# Varying a nanobody against Shigella SpaK

The target was the surface presentation of antigens protein SpaK from Shigella sonnei.

Target sequence: MSNINLVQLVRDSLFTIGCPPSIITDLDSHSAITISLDSMPAINIALVNEQVMLWANFDAPSDVKLQSSAYNILNLMLMNFSYSINELVELHRSDEYLQLRVVIKDDYVHDGIVFAEILHEFYQRMEILNEVL

Starting nanobody, numbered sequentially along the chain: EVQLVESGGGLVQPGGSLTLSCAASGSTGAIMVMAWYRQAPGKKRELVAEIRLSGGTNYMDSVKGRFTISRDNAKNSVYLQMNSLRAEDTAVYYCAARTFRFGGRTSDHWGQGTLVTVSS

Co-folded model of the target and the binder:
């Protein structure tokens, strides 16, 4: 059974960054939290199998765009993500989305300052992917 | 407009010590990382040490055990304690900060530099 208070973790992280809480939605009894962004997909945060998961759904690129960006995408996916259980950020493809996803080590989900650093690093990966798609 | 002001550079003999200081002002977002870089004449600028908001640090190999980075989050200030200084530590030292806020781009900011000379 998880001892993680996800809502409080996210609130503490956003306080550390200095963001207004109005950018967060779904803070009630649901397990998923959404951080809305203007120029990029939202950051989604939830407990999945008692682990904290972050993900963002980018519009699936055309096959031509994917082919032309493949080297840059590969370099992005090879970057180490030390907060993740597998040391990487994952990329998952569907018909609608190219999804950036990470599952966070339990060591890092109890301190809002550390989680703010995680949000920052995930955001940087999103910025890189956004520029190459 | 983040402004970074370095101080504490100077002339020091080999084996000596020096403390560099840098204060940040004007940030509209969190300063997630503060760092010291250095550049010797004719060489590329290189990362010396960095410190994250949570206190996590990273050092270049040649300074481990000799240099200590610290930060004061309340003052938005970063410090580099340099001990057991060597001639190869001679360089212009630059303070750097990486700021973050949602909806903006991650931004890197640089000071103007402070000269450290290690000479007999």
């Amino acid at each position: 059974m998880s001892n993680i208070n996800l809502v409080q973790l996210v609130r503490d992280s956003l306080f550390t960054i200095g963001c207004p809480p109005s950018i967060i939605t779904d803070l009630d009894s649901h397990s998923a939290i959404t951080i809305s962004l203007d120029s990029m997909p939202a950051i989604n945060i939830a407990l999945v199998n008692e682990q904290v998961m972050l993900w963002a759904n980018f519009d699936a690129p055309s096959d031509v765009k994917l082919q032309s960006s493949a080297y840059n995408i590969l370099n992005l996916m090879l970057m180490n993500f030390s907060y993740s259980i597998n040391e990487l950020v994952e990329l998952h493809r569907s018909d609608e989305y190219l999804q950036l996803r990470v599952v966070i080590k339990d060591d890092y989900v109890h301190d809002g300052i550390v989680f703010a650093e995680i949000l920052h690093e995930f955001y940087q990966r999103m910025e890189i992917l956004n520029e190459v798609l | 407009e983040v402004q970074l002001v370095e101080s504490g550079g100077g002339l020091v003999q080999p084996g000596g010590s020096l403390t560099l200081s840098c204060a940040a002002s004007g940030s509209t977002g969190a300063i997630m990382v503060m760092a010291w870089y250095r550049q010797a004449p004719g060489k590329k600028r290189e990362l010396v040490a960095e410190i994250r908001l949570s206190g996590g640090t990273n050092y270049m190999d040649s300074v481990k055990g000799r240099f200590t980075i610290s930060r004061d989050n309340a003052k938005n200030s970063v410090y580099l304690q340099m001990n057991s200084l060597r001639a190869e530590d001679t360089a212009v030292y630059y303070c750097a900060a990486r700021t973050f806020r949602f909806g903006g781009r991650t931004s890197d900011h640089w000071g103007q530099g402070t000269l450290v000379t290690v000479s007999s």

Binding was never measured; all structures and outcomes here are computational predictions.

## CDR3 and CDR1 around target I17 and Y123

The variant F100V+G104E+T106R was a far poorer predicted binder than the starting nanobody, which served as the template, the best design so far. In the template's CDR3, F100 lay against target I17, H120 and Y123, the backbone of G104 hydrogen-bonded to target Y123, and T106 bonded to target E127 through both backbone and side chain. The variant could not be placed reliably on SpaK. Valine may have been too short to replace the ring, but the three substitutions could not be judged separately.

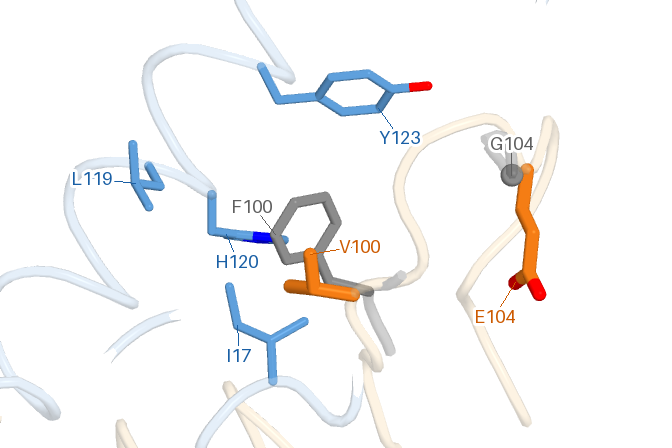
F100V and G104E near target I17, H120 and Y123, with old side chains in gray, new ones in orange and target residues in blue. Dashes in these pictures mark polar contacts in a single prediction; some don't hold up in repeat predictions, and the text doesn't count them.

With S54Y+F100A+F102L, predicted affinity decreased sharply. Binder S54 had hydrogen-bonded to target E117, while F102 had occupied a hydrophobic pocket lined by target L14, I17, C19, I23, I35, L37, I43, L119 and Y123. No dependable binding mode emerged. Removing both CDR3 rings while enlarging a small hydrogen-bonding residue plausibly disturbed too much at once.

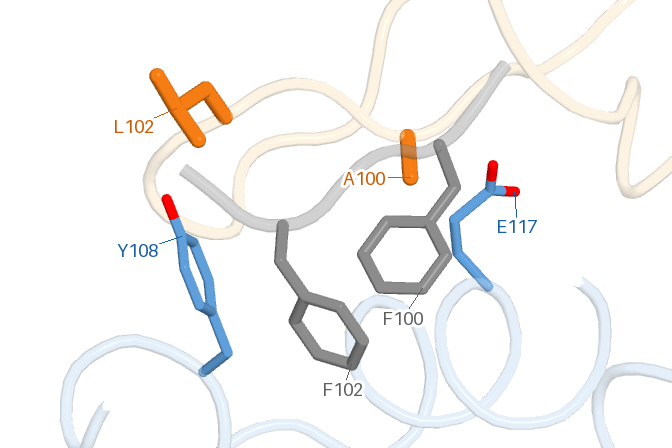
F102L and F100A with target Y108 and E117, the old binder superimposed on the new pose.

A30V+F100L+F102L was expected to hurt binding. Binder V30 touched target I17 as alanine had, but L100 no longer reached target Y123, and L102 kept only I17 and L37 of the target pocket. Elsewhere, binder R52 lost its salt bridge to target E117, and binder M32 and R98 lost target A116 and H120, respectively. The leucines covered less surface than the rings, and a new contact between binder T106 and target Q124 apparently did not compensate.

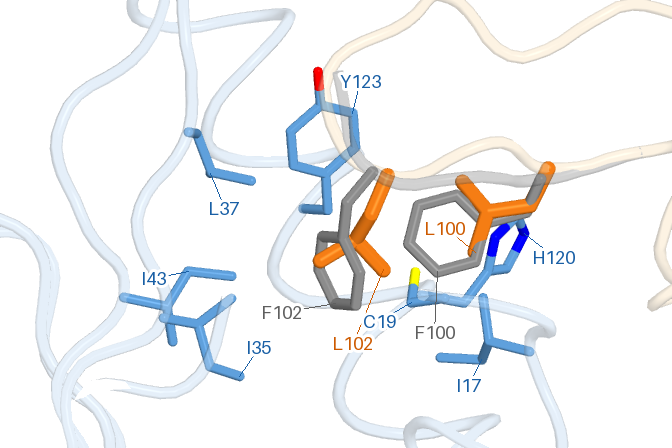
F102L and F100L among target I17, C19, L37, H120 and Y123.

M32I+S54R+F102L gave a much poorer predicted binder. In the template, M32 of CDR1 rested on target A116, E117 and H120, with binder S54 bonding to the same glutamate. A branched isoleucine and a long arginine may have fitted that helix badly, although the modelled complex was too uncertain to show it.

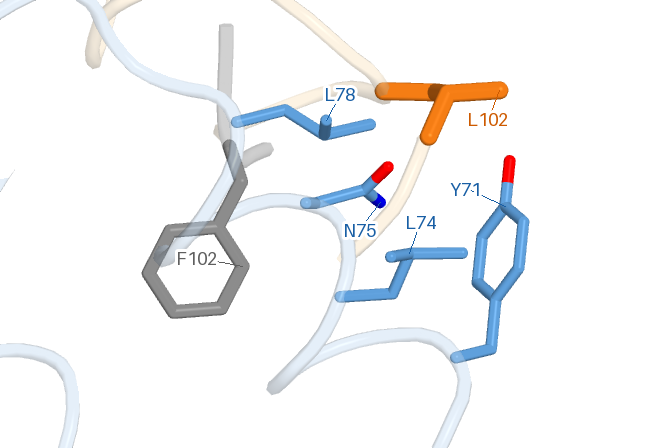
F102L with target Y71, L74, N75 and L78, the old binder laid over the new pose.

Predicted affinity decreased with A30L+G104E+T106S. The local hydrogen bonds survived: binder E104 still bonded through its backbone to target Y123, and S106 reproduced threonine's bonds to target E127. Binder L30 reached target T16 as well as I17, and F100 gained target L119. However, binder M32 lost target A116 and binder F102 lost target I23, suggesting a small shift in how the loops sat.

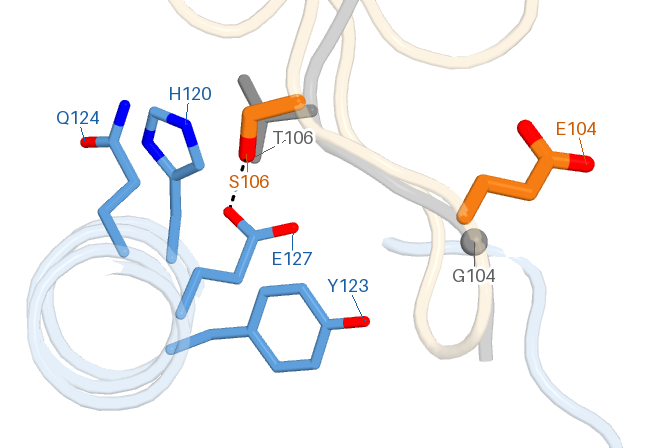
T106S and G104E beside target H120, Y123, Q124 and E127.

The single substitution A30I made a poorer predicted binder. Isoleucine still touched target I17, but the same contacts with target A116 and I23 disappeared, as did the backbone hydrogen bond from binder L53 to target E117. Binder T106 gained target Q124. Here position 30 alone was responsible, and the likely reading is that extra bulk against target I17 nudged the neighbouring loops out of place.

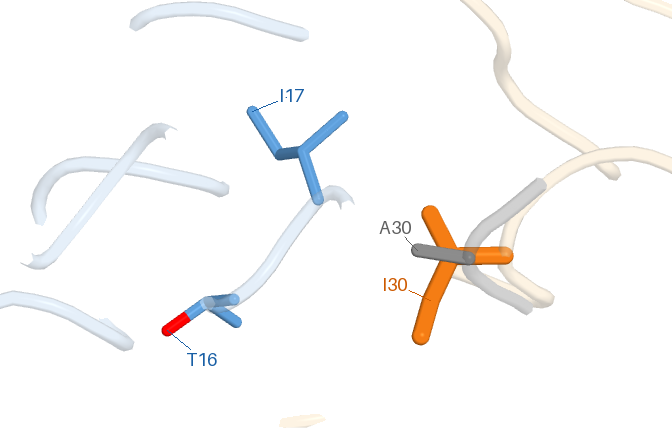
A30I next to target T16 and I17.

## CDR2 and the target helix from E117 to E131

M32Y+R52H+F100V was expected to hurt badly. It replaced the flexible methionine on the target helix with a rigid ring, removed the arginine paired with target E117, and shortened the side chain lying on target I17, H120 and Y123. Histidine is shorter than arginine and mostly neutral, so it would be a weak substitute in a salt bridge. The prediction gave no trustworthy arrangement in which to check this.

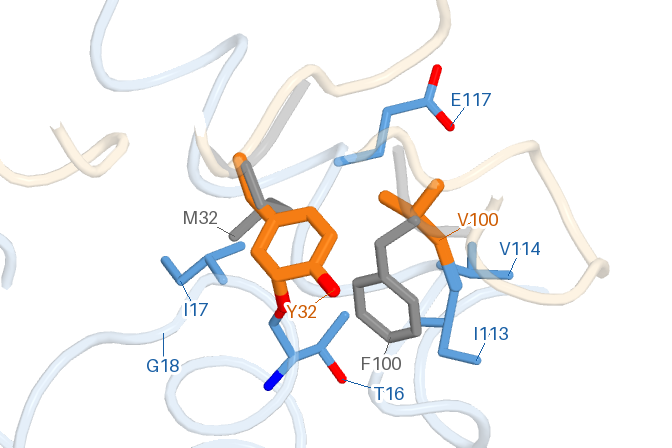
M32Y and F100V with target T16, I17, I113 and E117, the old binder overlaid on the new pose.

S54K+F100M+G103L caused a large decrease in predicted affinity. Binder S54 had bonded to target E117, and binder F100 and G103 had both engaged target Y123, the glycine through its backbone. The variant's position on SpaK was unresolved. Glycine permits backbone angles that leucine disfavours, so a distorted CDR3 turn was one possible cause, alongside the loss of the serine and the ring.

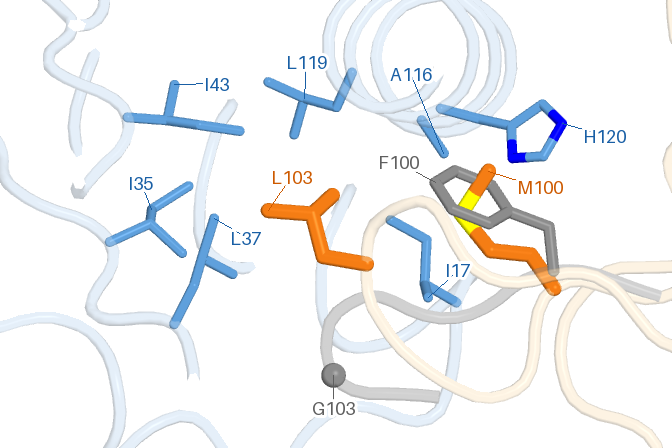
G103L and F100M with target I17, L37, L119 and H120, the old binder superimposed on the new pose.

R52K+G56R+T106I was a better predicted binder and became the template. Binder K52 still lay against target E117 but formed its salt bridge with target E121 instead. Binder R56 reached target Y83, where glycine had made no lasting contact. Binder I106 gave up threonine's side-chain hydrogen bond to target E127, kept the backbone one, and settled against target H120, Y123, Q124 and E127. Even polar helix residues offer ring faces and methylene groups to a hydrophobic neighbour, which may be why isoleucine suited the site, though its contribution was not isolated.

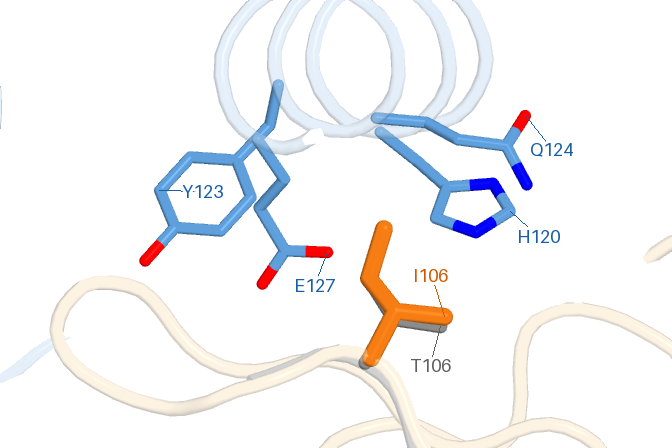
T106I against target H120, Y123, Q124 and E127.

On this template, R56V+R101F+F102V decreased predicted affinity greatly. Binder V56 lost target Y83, and F101, like the arginine before it, only grazed the target. Binder V102 no longer filled the hydrophobic pocket and merely brushed target C19 and P20. Binder A30 moved from target I17 to T16, binder G103 exchanged its bond to target Y123 for one to the backbone of target D38, and the salt bridge from binder R105 to target E131 broke. The pattern suggested that the CDR3 tip had slipped from its seat.

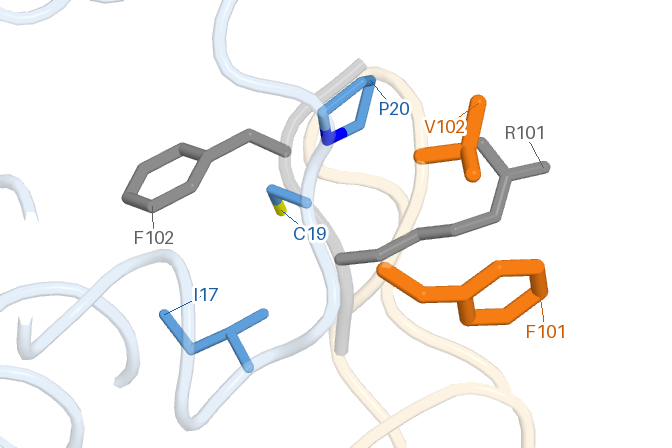
F102V and R101F near target I17, C19 and P20, the old binder laid over the new pose.

A30H+G104M+R105K was expected to hurt. Binder M104 retained the backbone bond to target Y123, and K105 retained the salt bridge to target E131. The visible difference was at binder position 30, where alanine's packing against target I17 gave way to a hydrogen bond from histidine to that residue's backbone. This fitted the earlier indication that the site preferred a small side chain.

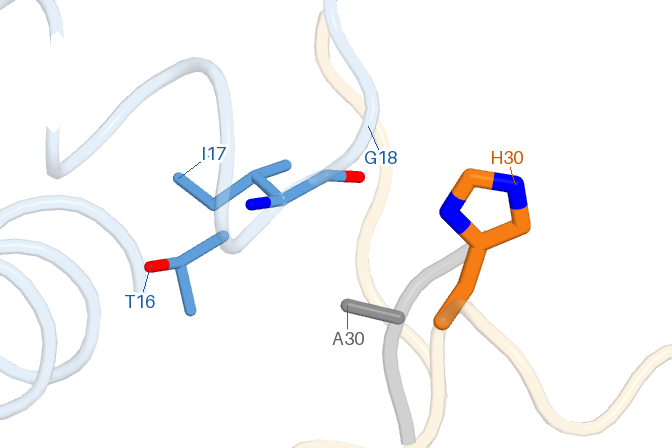
A30H beside target T16, I17 and G18.

A far poorer predicted binder came from M32S+S54F+I106H. All three positions had faced the target helix, with binder M32 and I106 providing nonpolar packing and S54 bonding to target E117. The substitutions reversed that pattern, making the packing residues polar and the hydrogen-bonding one large and hydrophobic. That mismatch may explain why no convincing complex was found.

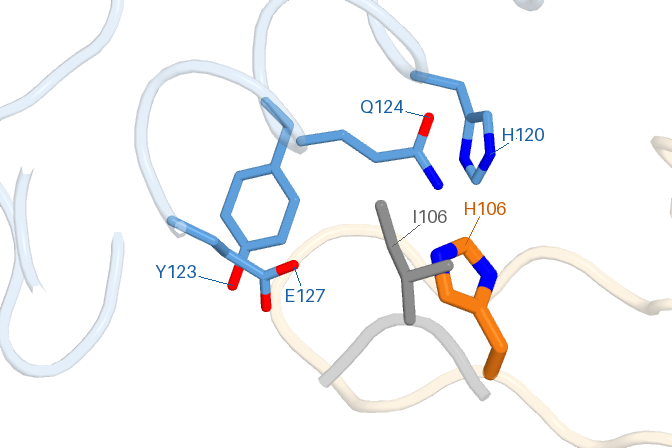
I106H with target H120, Y123, Q124 and E127.

The reversion R56G increased predicted affinity slightly and was carried forward. It removed the contact with target Y83 and added none, so the contacts did not explain the gain. It did imply that the earlier improvement had come from R52K, T106I or both, now the template's only differences from the start.

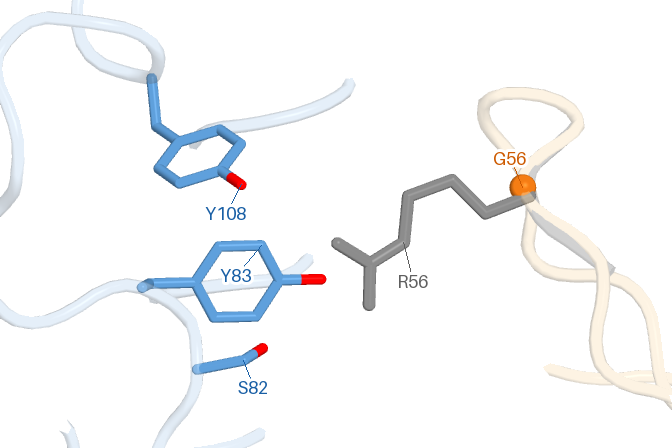
R56G near target S82, Y83 and Y108.

S54N+G104K+I106E was expected to hurt severely. The template had held target E117 through S54, target Y123 through the G104 backbone, and the helix from target H120 to E127 through I106. The new contacts could not be read with any confidence. A glutamate at binder position 106 would put negative charge beside target E127, so repulsion may have contributed.

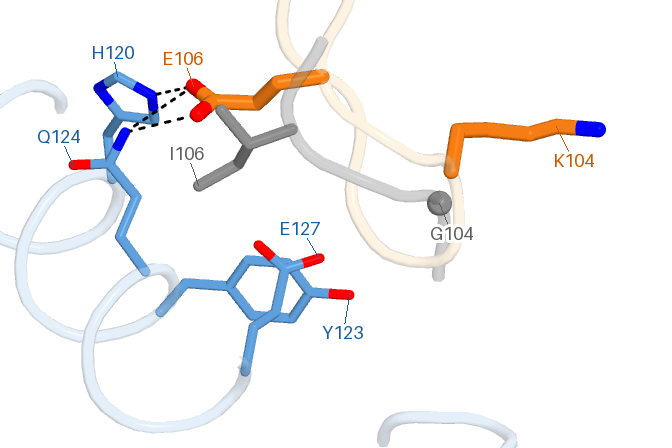
I106E and G104K alongside target H120, Y123, Q124 and E127.

Predicted affinity decreased steeply with M32Y+L53E+I106K. Binder L53 had rested on target I113 with its backbone bonded to target E117, an unpromising setting for another carboxylate. Lysine at binder position 106 might in principle have paired with target E127, but it replaced isoleucine's hydrophobic surface, and the methionine on the helix was gone too. With no reliable placement of the variant, these remained conjectures.

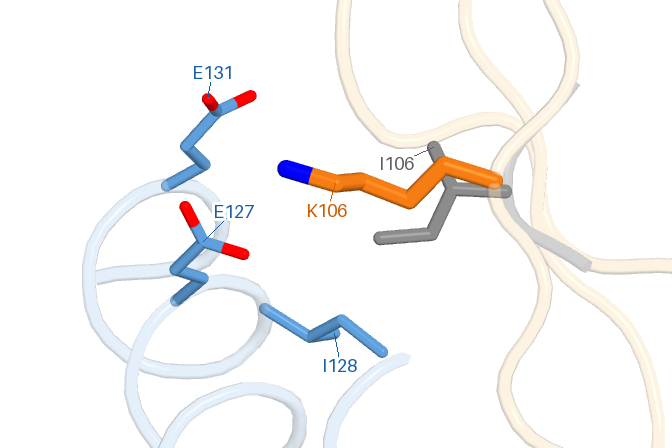
I106K with target E127, I128 and E131, the old binder overlaid on the new pose.

## The CDR3 tip and the rim at target Y83

T28S+A30V+F100L was a much poorer predicted binder. Binder T28 had made no consistent contact, whereas A30 had touched target I17 and F100 had spanned target I17, L119, H120 and Y123. The variant's orientation was uncertain. A30V and F100L were the likelier causes, since both altered the packing around target I17 and both had appeared in an earlier unfavourable variant.

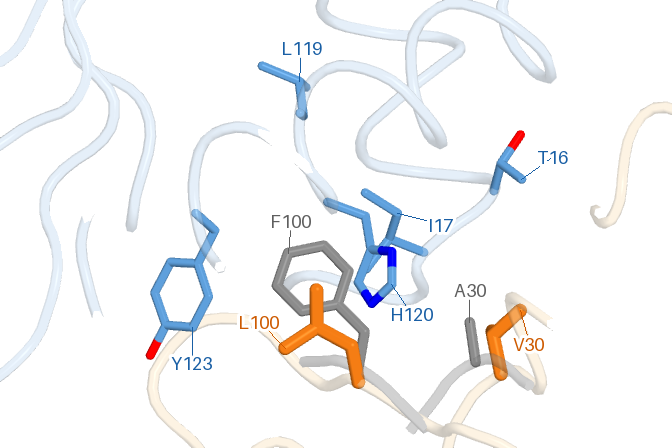
F100L and A30V around target T16, I17, L119, H120 and Y123.

G56R+F102L+G104E was expected to help slightly, and it became the template. Binder R56 now hydrogen-bonded to target Y83 as well as leaning on it, and E104 preserved the backbone bond to target Y123. Binder L102 touched only target C19 and Y123, leaving most of phenylalanine's pocket contacts behind. The bond to target Y83 may have offset that loss, but the contacts did not clearly account for the gain. F102L and G104E had previously appeared only in unfavourable combinations, which showed how risky it was to judge a substitution by its companions.

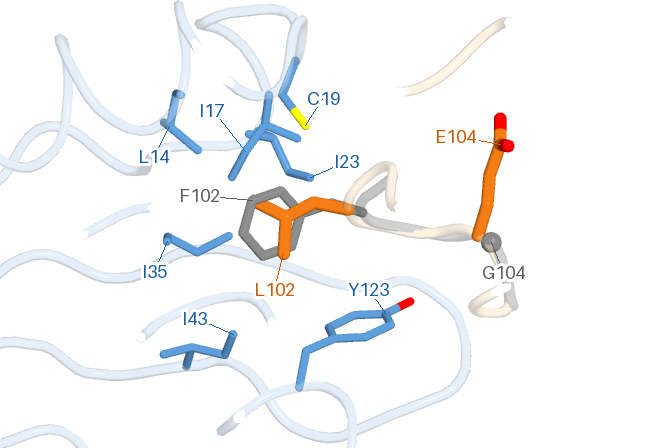
F102L and G104E with target L14, I17, C19, I23, I35, I43 and Y123.

With S54R+R56T+F100L, predicted affinity decreased by a large margin. Binder R54 reached target V114 and kept the backbone bond to target E117, but serine's side-chain bond was lost. Binder T56 fell short of target Y83, and binder K52 also lost a hydrogen bond to that tyrosine. Binder L100 lost target L119, and I106 lost target H120. New contacts from binder A30 to target I17 and binder L53 to target E117 seemed insufficient to offset loosening in both CDR2 and CDR3.

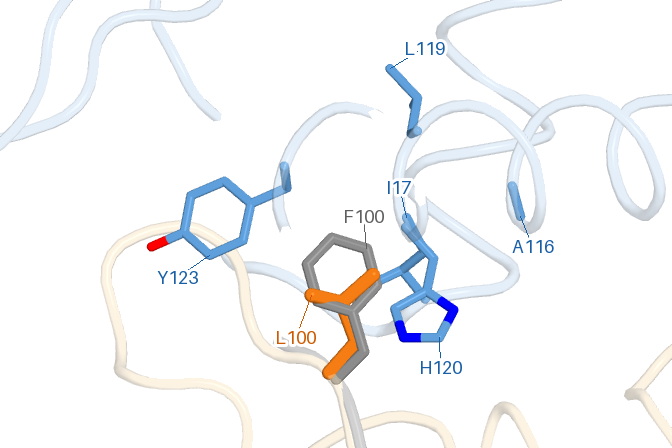
F100L among target I17, A116, L119, H120 and Y123.

R56V+R98E+R101N left predicted affinity essentially unchanged, and the template was kept. Binder V56 lost target Y83, and N101 gave up arginine's hydrogen bond to the backbone of target G18, only skimming the nearby surface. In return, binder E98 added hydrogen bonds to target H120 and Q124 while still resting on H120, and binder L102 reached target I23. Gains and losses appeared to cancel.

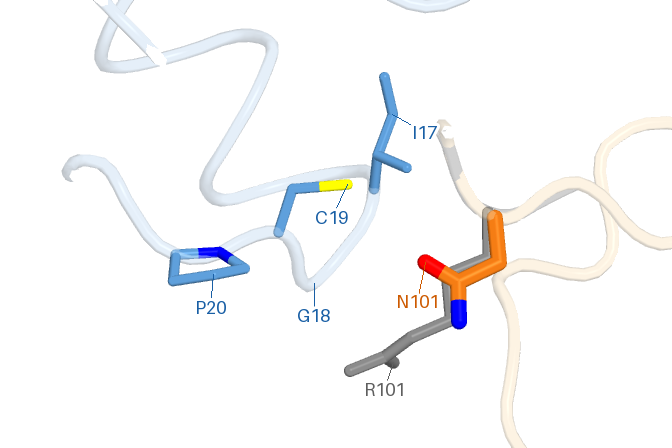
R101N near target I17, G18, C19 and P20.

## The whole interface

The best design was R52K+G56R+F102L+G104E+T106I, a far better predicted binder than the starting nanobody, with a confidently modelled interface.

Final sequence: EVQLVESGGGLVQPGGSLTLSCAASGSTGAIMVMAWYRQAPGKKRELVAEIKLSGRTNYMDSVKGRFTISRDNAKNSVYLQMNSLRAEDTAVYYCAARTFRLGERISDHWGQGTLVTVSS

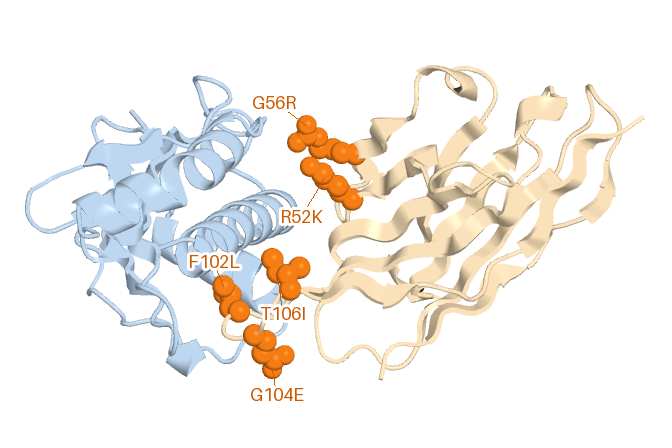
The whole final complex, with SpaK in pale blue, the nanobody in pale orange and the side chains that differ from the start as orange spheres.

The predictions favoured a binder that covered target I17 and followed the target helix from I113 to E131. Nonpolar packing came from binder M32, L53, F100 and I106. Every variant that replaced the flexible M32 or the aromatic F100 fared worse, although neither was changed alone. Isoleucine at binder position 106, together with a lysine at 52 that reached target E121, gave the clearest predicted gain.

The favoured polar contacts were a small hydroxyl side chain at binder position 54 for target E117, a positive charge at 105 for target E131, and backbone hydrogen bonds from binder 103 and 104 to target Y123 and from 106 to target E127. Binder position 102 accepted phenylalanine or, in one setting, leucine, while positions 56, 98, 101 and 104 allowed some variation.

The predictions argued most directly against going larger than alanine at binder position 30. On the evidence of combined substitutions, they also disfavoured enlarging binder S54, replacing M32, removing the ring at 100, shrinking 102 to valine, and placing a charged residue or histidine at 106.